Biochemist: Which surface does the nanobody cover on this sulfite oxidase from Candidatus Kryptonia? These are the starting sequences.

Target: MPFFIVQHRHESNNCPAKNPELGQMLLKHLASAKDYKIEIKSEGVVDGSHRLFLFVESESRENVENFMKPFSQFGEVEILSASLCESVVERGGC

Nanobody: QVQLVESGGGLVQAGGSLRLSCAASGRISDRAIFGWFRQAPGKEREFVAVVGTLTGFTDYAHSVKGRFTISRDNAKNTVYLQMNSLKPEDTAVYYCAVINNPENYTEWDYWGQGTQVTVSS

The two are predicted to dock like this:
Amino acid sequence: MPFFIVQHRHESNNCPAKNPELGQMLLKHLASAKDYKIEIKSEGVVDGSHRLFLFVESESRENVENFMKPFSQFGEVEILSASLCESVVERGGC
Amino acid sequence: QVQLVESGGGLVQAGGSLRLSCAASGRISDRAIFGWFRQAPGKEREFVAVVGTLTGFTDYAHSVKGRFTISRDNAKNTVYLQMNSLKPEDTAVYYCAVINNPENYTEWDYWGQGTQVTVSS
Repeated sequence: MPFFIVQHRHESNNCPAKNPELGQMLLKHLASAKDYKIEIKSEGVVDGSHRLFLFVESESRENVENFMKPFSQFGEVEILSASLCESVVERGGC
Repeated sequence: QVQLVESGGGLVQAGGSLRLSCAASGRISDRAIFGWFRQAPGKEREFVAVVGTLTGFTDYAHSVKGRFTISRDNAKNTVYLQMNSLKPEDTAVYYCAVINNPENYTEWDYWGQGTQVTVSS
């Protein structure tokens, strides 16, 4: 199954996590990943930089784009096609 | 400056429907975020629904999900709350609010004066 690394970044002054209603909306949205045919393998926010990283599996980039659309309200979204390290070693190349 | 005026409240029997309107005037950012809140007597104001103007995202409080729908008419700077299957617990003053500063999402910048919704059993 295709693997993606996703980054969302917003300006520190624009942090939606500080707004109770918006922060809860974003957490609920992350919990809804299965509705978008997304499996989140790992996620985290870099302390102090308001940068979210997601490591996800999905059959298509389009599903990831649709899942991340609400985050575009608050900042930039980058979606990178990626491979697990084991897969890279097995095929003998990046 | 932004002004928000709610309308459409009133008295309705349980199981009924109402549609609230929030007319926004003034300079509205294309990245504004609109919300509906409500406050019952003796209770704290609570979140009901939100819509983002840039992406069209919406979210709802658990207590109203499936029954209420927030929507927006971009051309008219008007936000709606369609309330179906109303319950006596929905009785409250309903407030429209907006975040109109895309550089600061931490505060709701402007609030309407509210419209009363009363649901009788």

Structural biologist: A mostly helical patch, with an adjoining loop. The target's Leu22, Met25, Pro70 and Phe74 offer nonpolar surface, with Asn14, Lys18, Asn19, Glu21, Lys28 and Gln73 nearby. Numbering is sequential along each chain, with no antibody scheme. All structures and binding outcomes here are computed, not measured.

Biochemist: Each trial alters the nanobody's best design so far, the parent. What does F57S do in CDR2?

Structural biologist: It ranks far lower, so the starting design stays. Phe57 lies against the target's Met25, Pro70, Gln73 and Phe74. The variant has no reliable pose, but small, polar serine probably leaves that nonpolar surface uncovered.

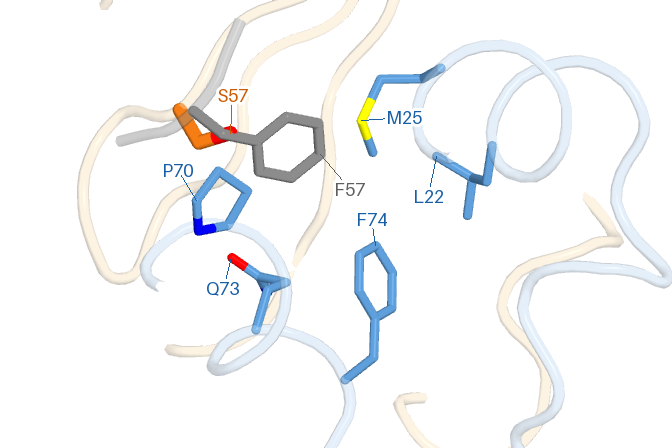
F57S on the parent's pose near target Met25, Pro70 and Phe74, with the old side chain gray, the new one orange and target residues blue. Only one of the repeated predictions is pictured each time, with dashes for its possible hydrogen bonds; some don't hold up in repeat predictions, and the text doesn't count them.

Biochemist: What about R31P and A32P in CDR1, with P102R in CDR3?

Structural biologist: They come out far behind in the prediction and are dropped. In the parent, the backbones of Arg31 and Pro102 hydrogen-bond to target Gln73 and Asn14 respectively, while Ala32 grazes Gln73. Consecutive prolines could distort CDR1, but the variant's placement is too uncertain to tell.

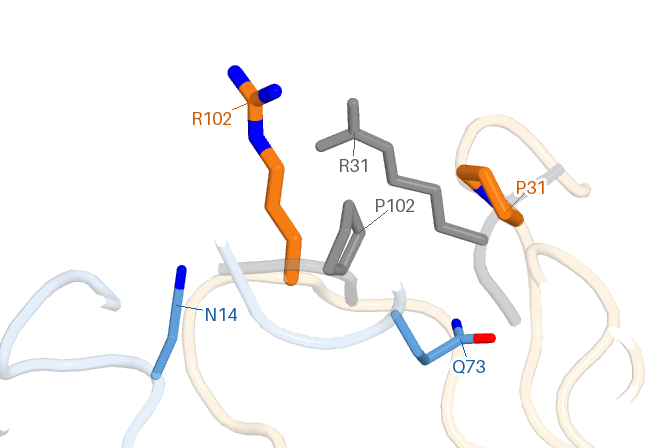
R31P and P102R on the parent's pose, beside target Asn14 and Gln73.

Biochemist: And L54F, in CDR2?

Structural biologist: The ranking is about level, so leucine stays. Both residues touch the target's Gln73 and bond to it through their backbone. The ring also reaches target Ser72, with no evident benefit.

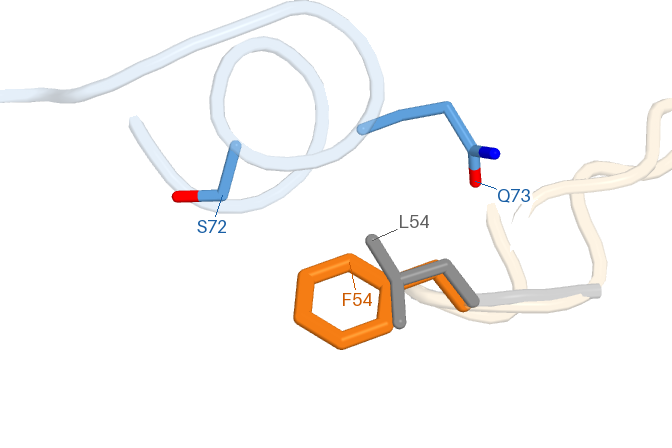
L54F beside target Ser72 and Gln73.

Biochemist: How does W108F fare in CDR3?

Structural biologist: The modelled interaction gets weaker, and tryptophan is kept. Its ring NH donates a hydrogen bond to the target's Glu21. Phenylalanine has no donor and only brushes target Asn19, which plausibly explains the drop, though binder Thr55 also loses a bond to target Gln73.

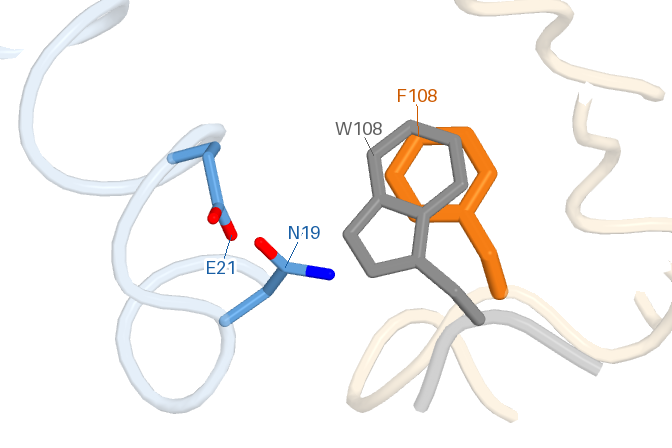
W108F near target Asn19 and Glu21.

Biochemist: Suppose R31L, P102I and T106V come together.

Structural biologist: That trial ranks far lower and is discarded. The original residues meet the target's Gln73, Asn14 and Lys18 respectively. Added hydrophobic groups may suit these polar partners poorly, but no trustworthy pose emerges to check against.

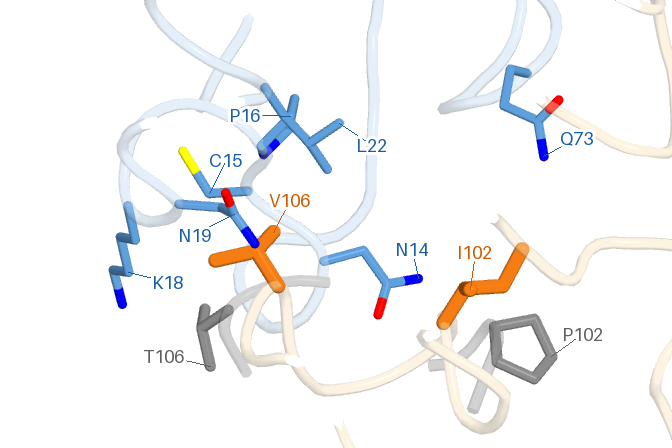
T106V and P102I on the parent's pose, near target Asn14, Lys18 and Asn19.

Biochemist: What happens with G52L in CDR2?

Structural biologist: It is predicted to improve binding greatly and becomes the parent. Glycine scarcely reaches the target's Gln73, whereas leucine nestles against Met25, Pro70, Gln73 and Phe74. Filling that largely nonpolar space apparently outweighs the loss of binder Thr55's hydrogen bonds to Gln73.

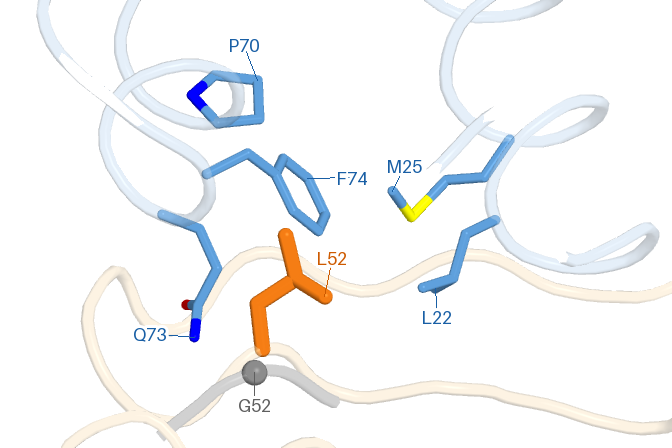
G52L among target Met25, Pro70, Gln73 and Phe74.

Biochemist: Then I33V, T53S and Y105T, one in each CDR?

Structural biologist: The design comes out behind in the prediction, so the parent stands. Valine largely withdraws from the target's Leu22, Gln73 and Phe74, which Ile33 covers. Thr105 lacks tyrosine's bond to the Gln73 backbone, and position 53 remains marginal. Either loss could be responsible.

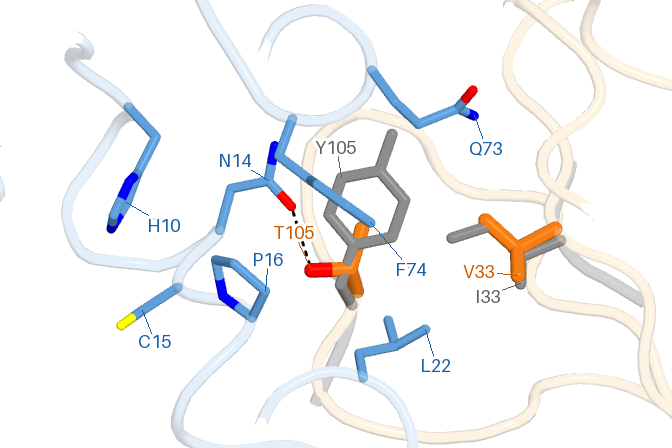
Y105T and I33V near target Leu22, Gln73 and Phe74.

Biochemist: How about R31S, D59V and W108T?

Structural biologist: The modelled interaction gets much weaker, and none is retained. Ser31 lacks arginine's bond to the target's Gln73 backbone. In CDR2, Val59 gives up the salt bridge to target Lys28 and touches His29 and Pro70 instead, while Thr108 loses the bond to target Glu21. The pose shifts too, so the blame cannot be divided.

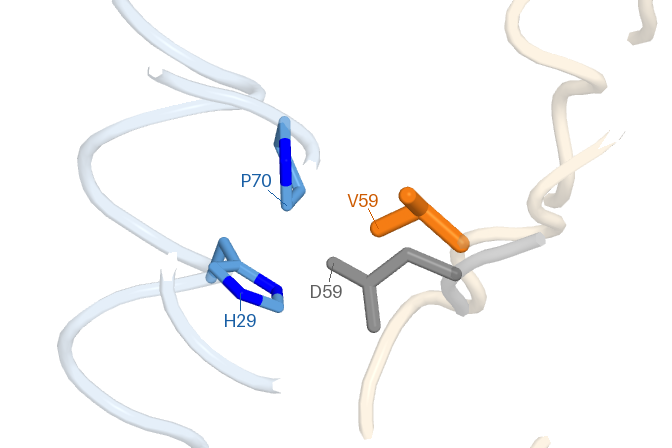
D59V near target His29 and Pro70, with the parent laid onto the new pose.

Biochemist: What comes of L54K, T55V and T106S?

Structural biologist: They rank higher, and all carry forward. Lys54 adds a hydrogen bond to the target's Ser72 backbone. Thr55 touches only target Lys69, but Val55 fits against Lys69, Ser72 and Gln73, its backbone bonding to Lys69 and Gln73. Ser106 keeps contact with target Lys18 but loses a backbone bond to Asn19. The closer CDR2 fit is a likely explanation, though no replacement is isolated.

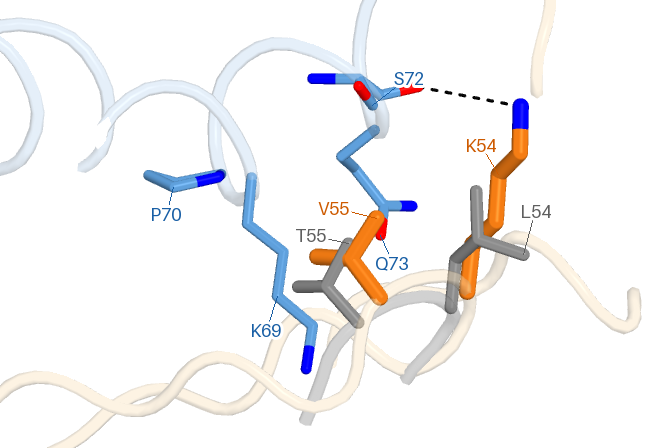
T55V and L54K beside target Lys69, Ser72 and Gln73.

Biochemist: And V55I with P102S and S106T?

Structural biologist: This combination is predicted to impair binding and is set aside. Ile55 touches the target's Lys69 and Pro70 without valine's backbone bonds, and binder Lys54 loses its hold on target Ser72 and Gln73. Ser102 gains a backbone bond to target Asn14, while Thr106 loosens from Lys18. The larger residue at 55 may displace CDR2.

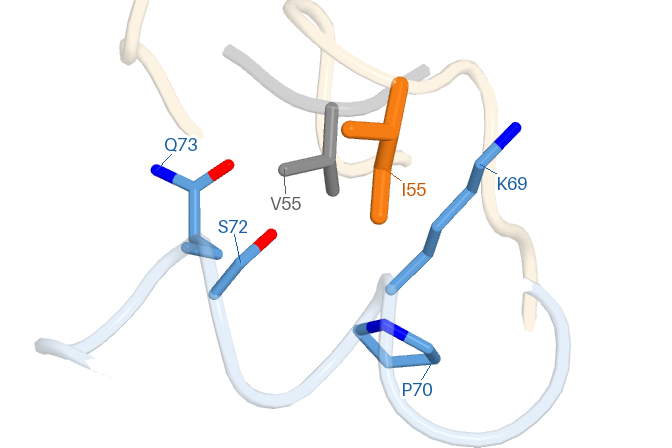
V55I near target Lys69, Pro70, Ser72 and Gln73.

Biochemist: Where do V55N, S106T and W108N land?

Structural biologist: Far behind in the prediction, leaving the parent unchanged. Asn55 bonds to the target's Ser72 and Lys69 backbone but loses valine's packing and backbone bonds. Thr106 only skims target Lys18 and Asn19, and Asn108 has no lasting contact to replace tryptophan's bond to Glu21. The new polar contacts apparently cannot compensate.

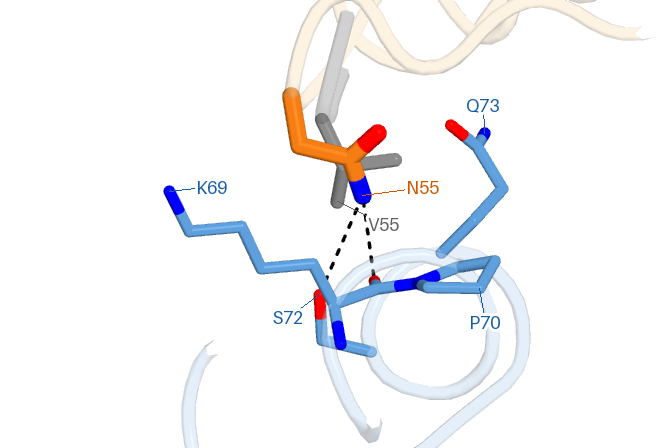
V55N beside target Lys69, Ser72 and Gln73.

Biochemist: What of L52W, F57Y and P102D?

Structural biologist: The trial ranks much lower and is not adopted. Trp52 keeps leucine's partners and adds the target's Leu22 and Leu26. However, Tyr57 retains only target Pro70, losing Met25 and His29, and binder Tyr60 loses its backbone bond to target Lys28. Asp102 loses proline's faint touch on target Asn14. Perhaps the enlarged rings crowd each other.

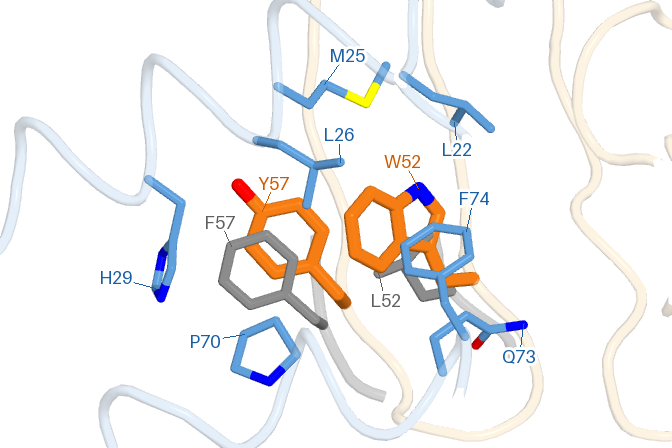
L52W and F57Y near target Leu22, Met25, Leu26, His29 and Pro70.

Biochemist: Take K54F, E103L and Y105R.

Structural biologist: The modelled interaction gets stronger, making this the parent. Glu103 offers just a backbone bond to the target's Asn13. Leu103 pairs backbones with target Asn13 and Cys15, bonds to Asn14, and rests against Asn14, Cys15, Pro16, Leu22 and Phe74. Arg105 gives up tyrosine's contacts with Asn14 and Phe74 and its backbone bond to Asn19. Phe54 keeps target Gln73 but loses the Ser72 bond. Leucine seems to take over space tyrosine vacates, though these replacements share the credit.

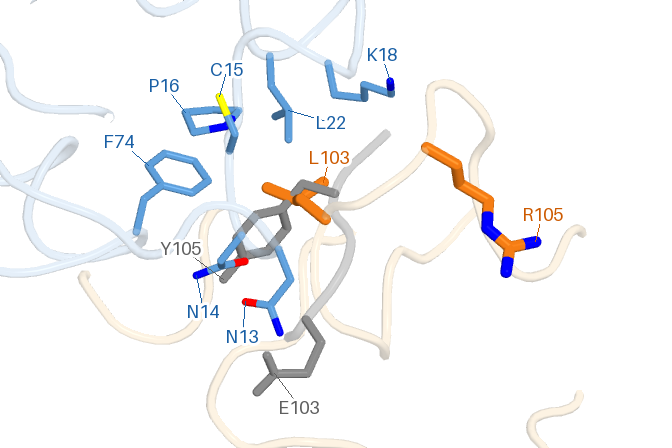
E103L and Y105R near target Asn13, Cys15, Pro16, Leu22 and Phe74, with the previous parent laid onto the new pose.

Biochemist: And R105L alone?

Structural biologist: It ranks lower, so arginine remains. Arg105 hardly meets the target's Lys18 and Asn19, while leucine contacts Asn14, Pro16, Leu22 and Phe74 and bonds to Asn19 through its backbone. Yet binder Leu103 loses backbone bonds to target Asn13 and Asn14. The leucines probably compete for one site.

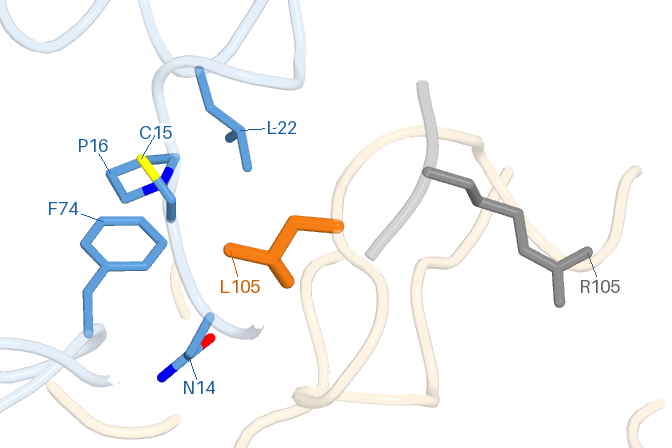
R105L near target Asn14, Pro16, Leu22 and Phe74, with the parent laid onto the new pose.

Biochemist: What do V50A, V55I and D59G do in CDR2?

Structural biologist: They are predicted to impair binding severely and are left out. Ala50 sits closer to the target's Met25 than valine does, but Gly59 loses the Lys28 salt bridge, and Ile55 again lacks the backbone bonds to Lys69 and Gln73. Binder Arg31 and Ile33 also release Gln73, so the disturbance appears widespread.

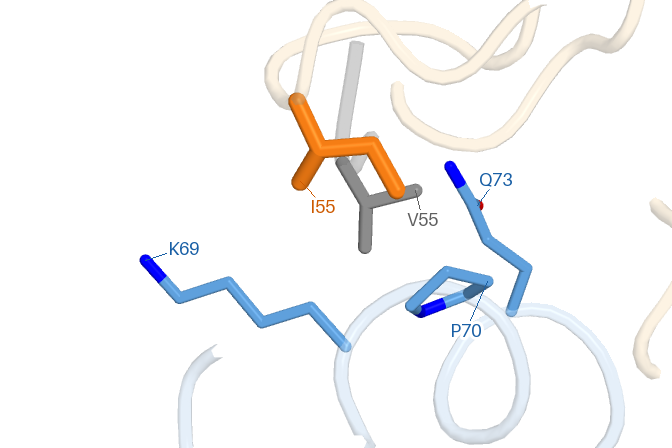
V55I near target Lys69, Pro70 and Gln73, with the parent laid onto the new pose.

Biochemist: How about D59L by itself?

Structural biologist: It comes out far behind in the prediction, and aspartate stays. Leucine still touches the target's Met25 but cannot pair with Lys28, and binder Phe57 slips off Met25. This isolated replacement suggests the negative charge matters, consistent with the valine and glycine trials.

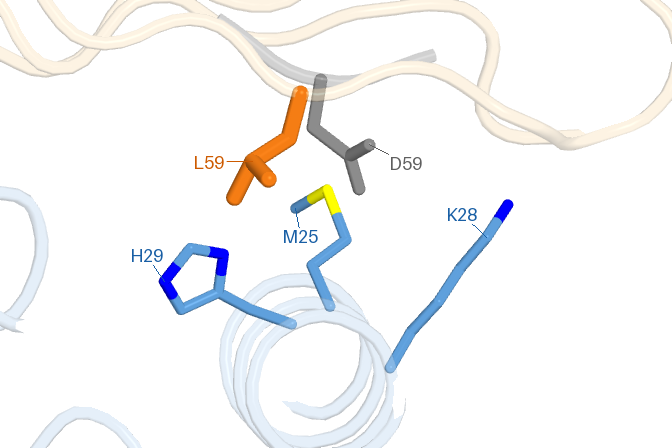
D59L beside target Met25, Lys28 and His29.

Biochemist: And P102T?

Structural biologist: The ranking is essentially unchanged, so proline is retained. Threonine has less contact with the target's Asn13, and binder Leu103 loses its backbone bond to target Asn14. Neither contact seems decisive alone.

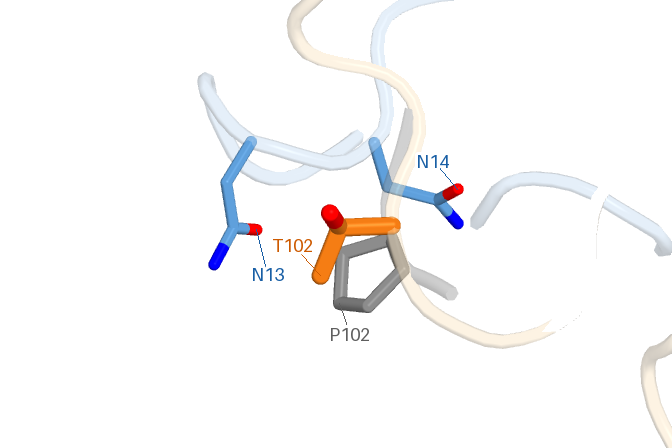
P102T beside target Asn13 and Asn14.

Biochemist: What follows from V55H, S106E and E107Q?

Structural biologist: The modelled interaction gets far weaker, and the parent holds. His55 keeps only a contact with the target's Lys69. Glu106 trades serine's backbone bond to target Asn19 for contact with Lys18, without a salt bridge, and position 107 stays peripheral. Binder Leu103 also loses its pairing with target Asn13. Both loops seem unsettled, with no single cause established.

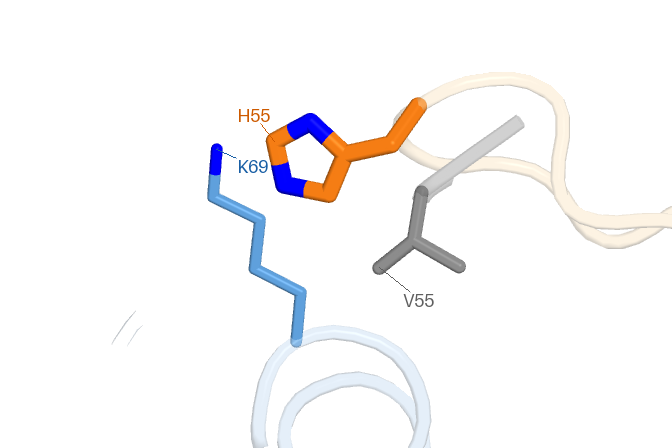
V55H beside target Lys69, with the parent laid onto the new pose.

Biochemist: Which design is best overall?

Structural biologist: The one carrying G52L, L54F, T55V, E103L, Y105R and T106S. It ranks far higher than the start, and its interface is confidently predicted.

Final nanobody: QVQLVESGGGLVQAGGSLRLSCAASGRISDRAIFGWFRQAPGKEREFVAVVLTFVGFTDYAHSVKGRFTISRDNAKNTVYLQMNSLKPEDTAVYYCAVINNPLNRSEWDYWGQGTQVTVSS

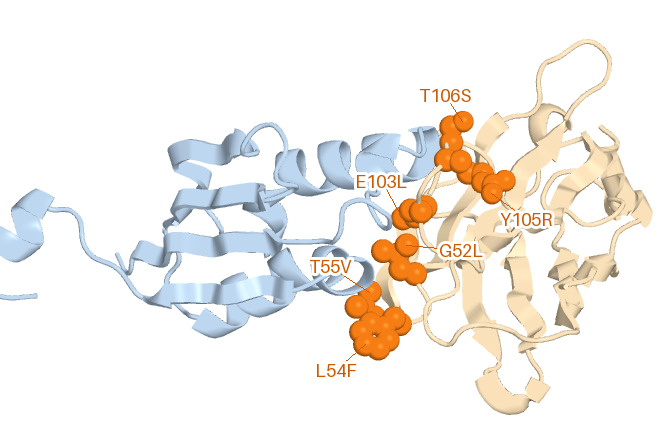
The final complex, with the target pale blue, the binder pale orange and side chains that differ from the start as orange spheres.

Biochemist: So what does this target want from a binder?

Structural biologist: The predictions favor nonpolar coverage of the target's Leu22, Met25, Pro70 and Phe74, supplied by binder Ile33, Leu52, Phe57 and Leu103. Beside that, they favor an acid at binder position 59 for target Lys28, and tryptophan's donor at 108 for target Glu21. Compact Val55 and Leu103 accompany backbone bonds to the target's helix and loop respectively, although neither is tested alone. Positions 54 and 102 allow some variation.

They disfavor serine at 57, losing the charge at 59, removing tryptophan at 108, and leucine at 105 alongside Leu103. Larger or more polar replacements for Val55, and larger rings at 52 and 57, also look unpromising, though only in combinations. Extra contacts seem to help when they fill open space without dislodging their neighbors.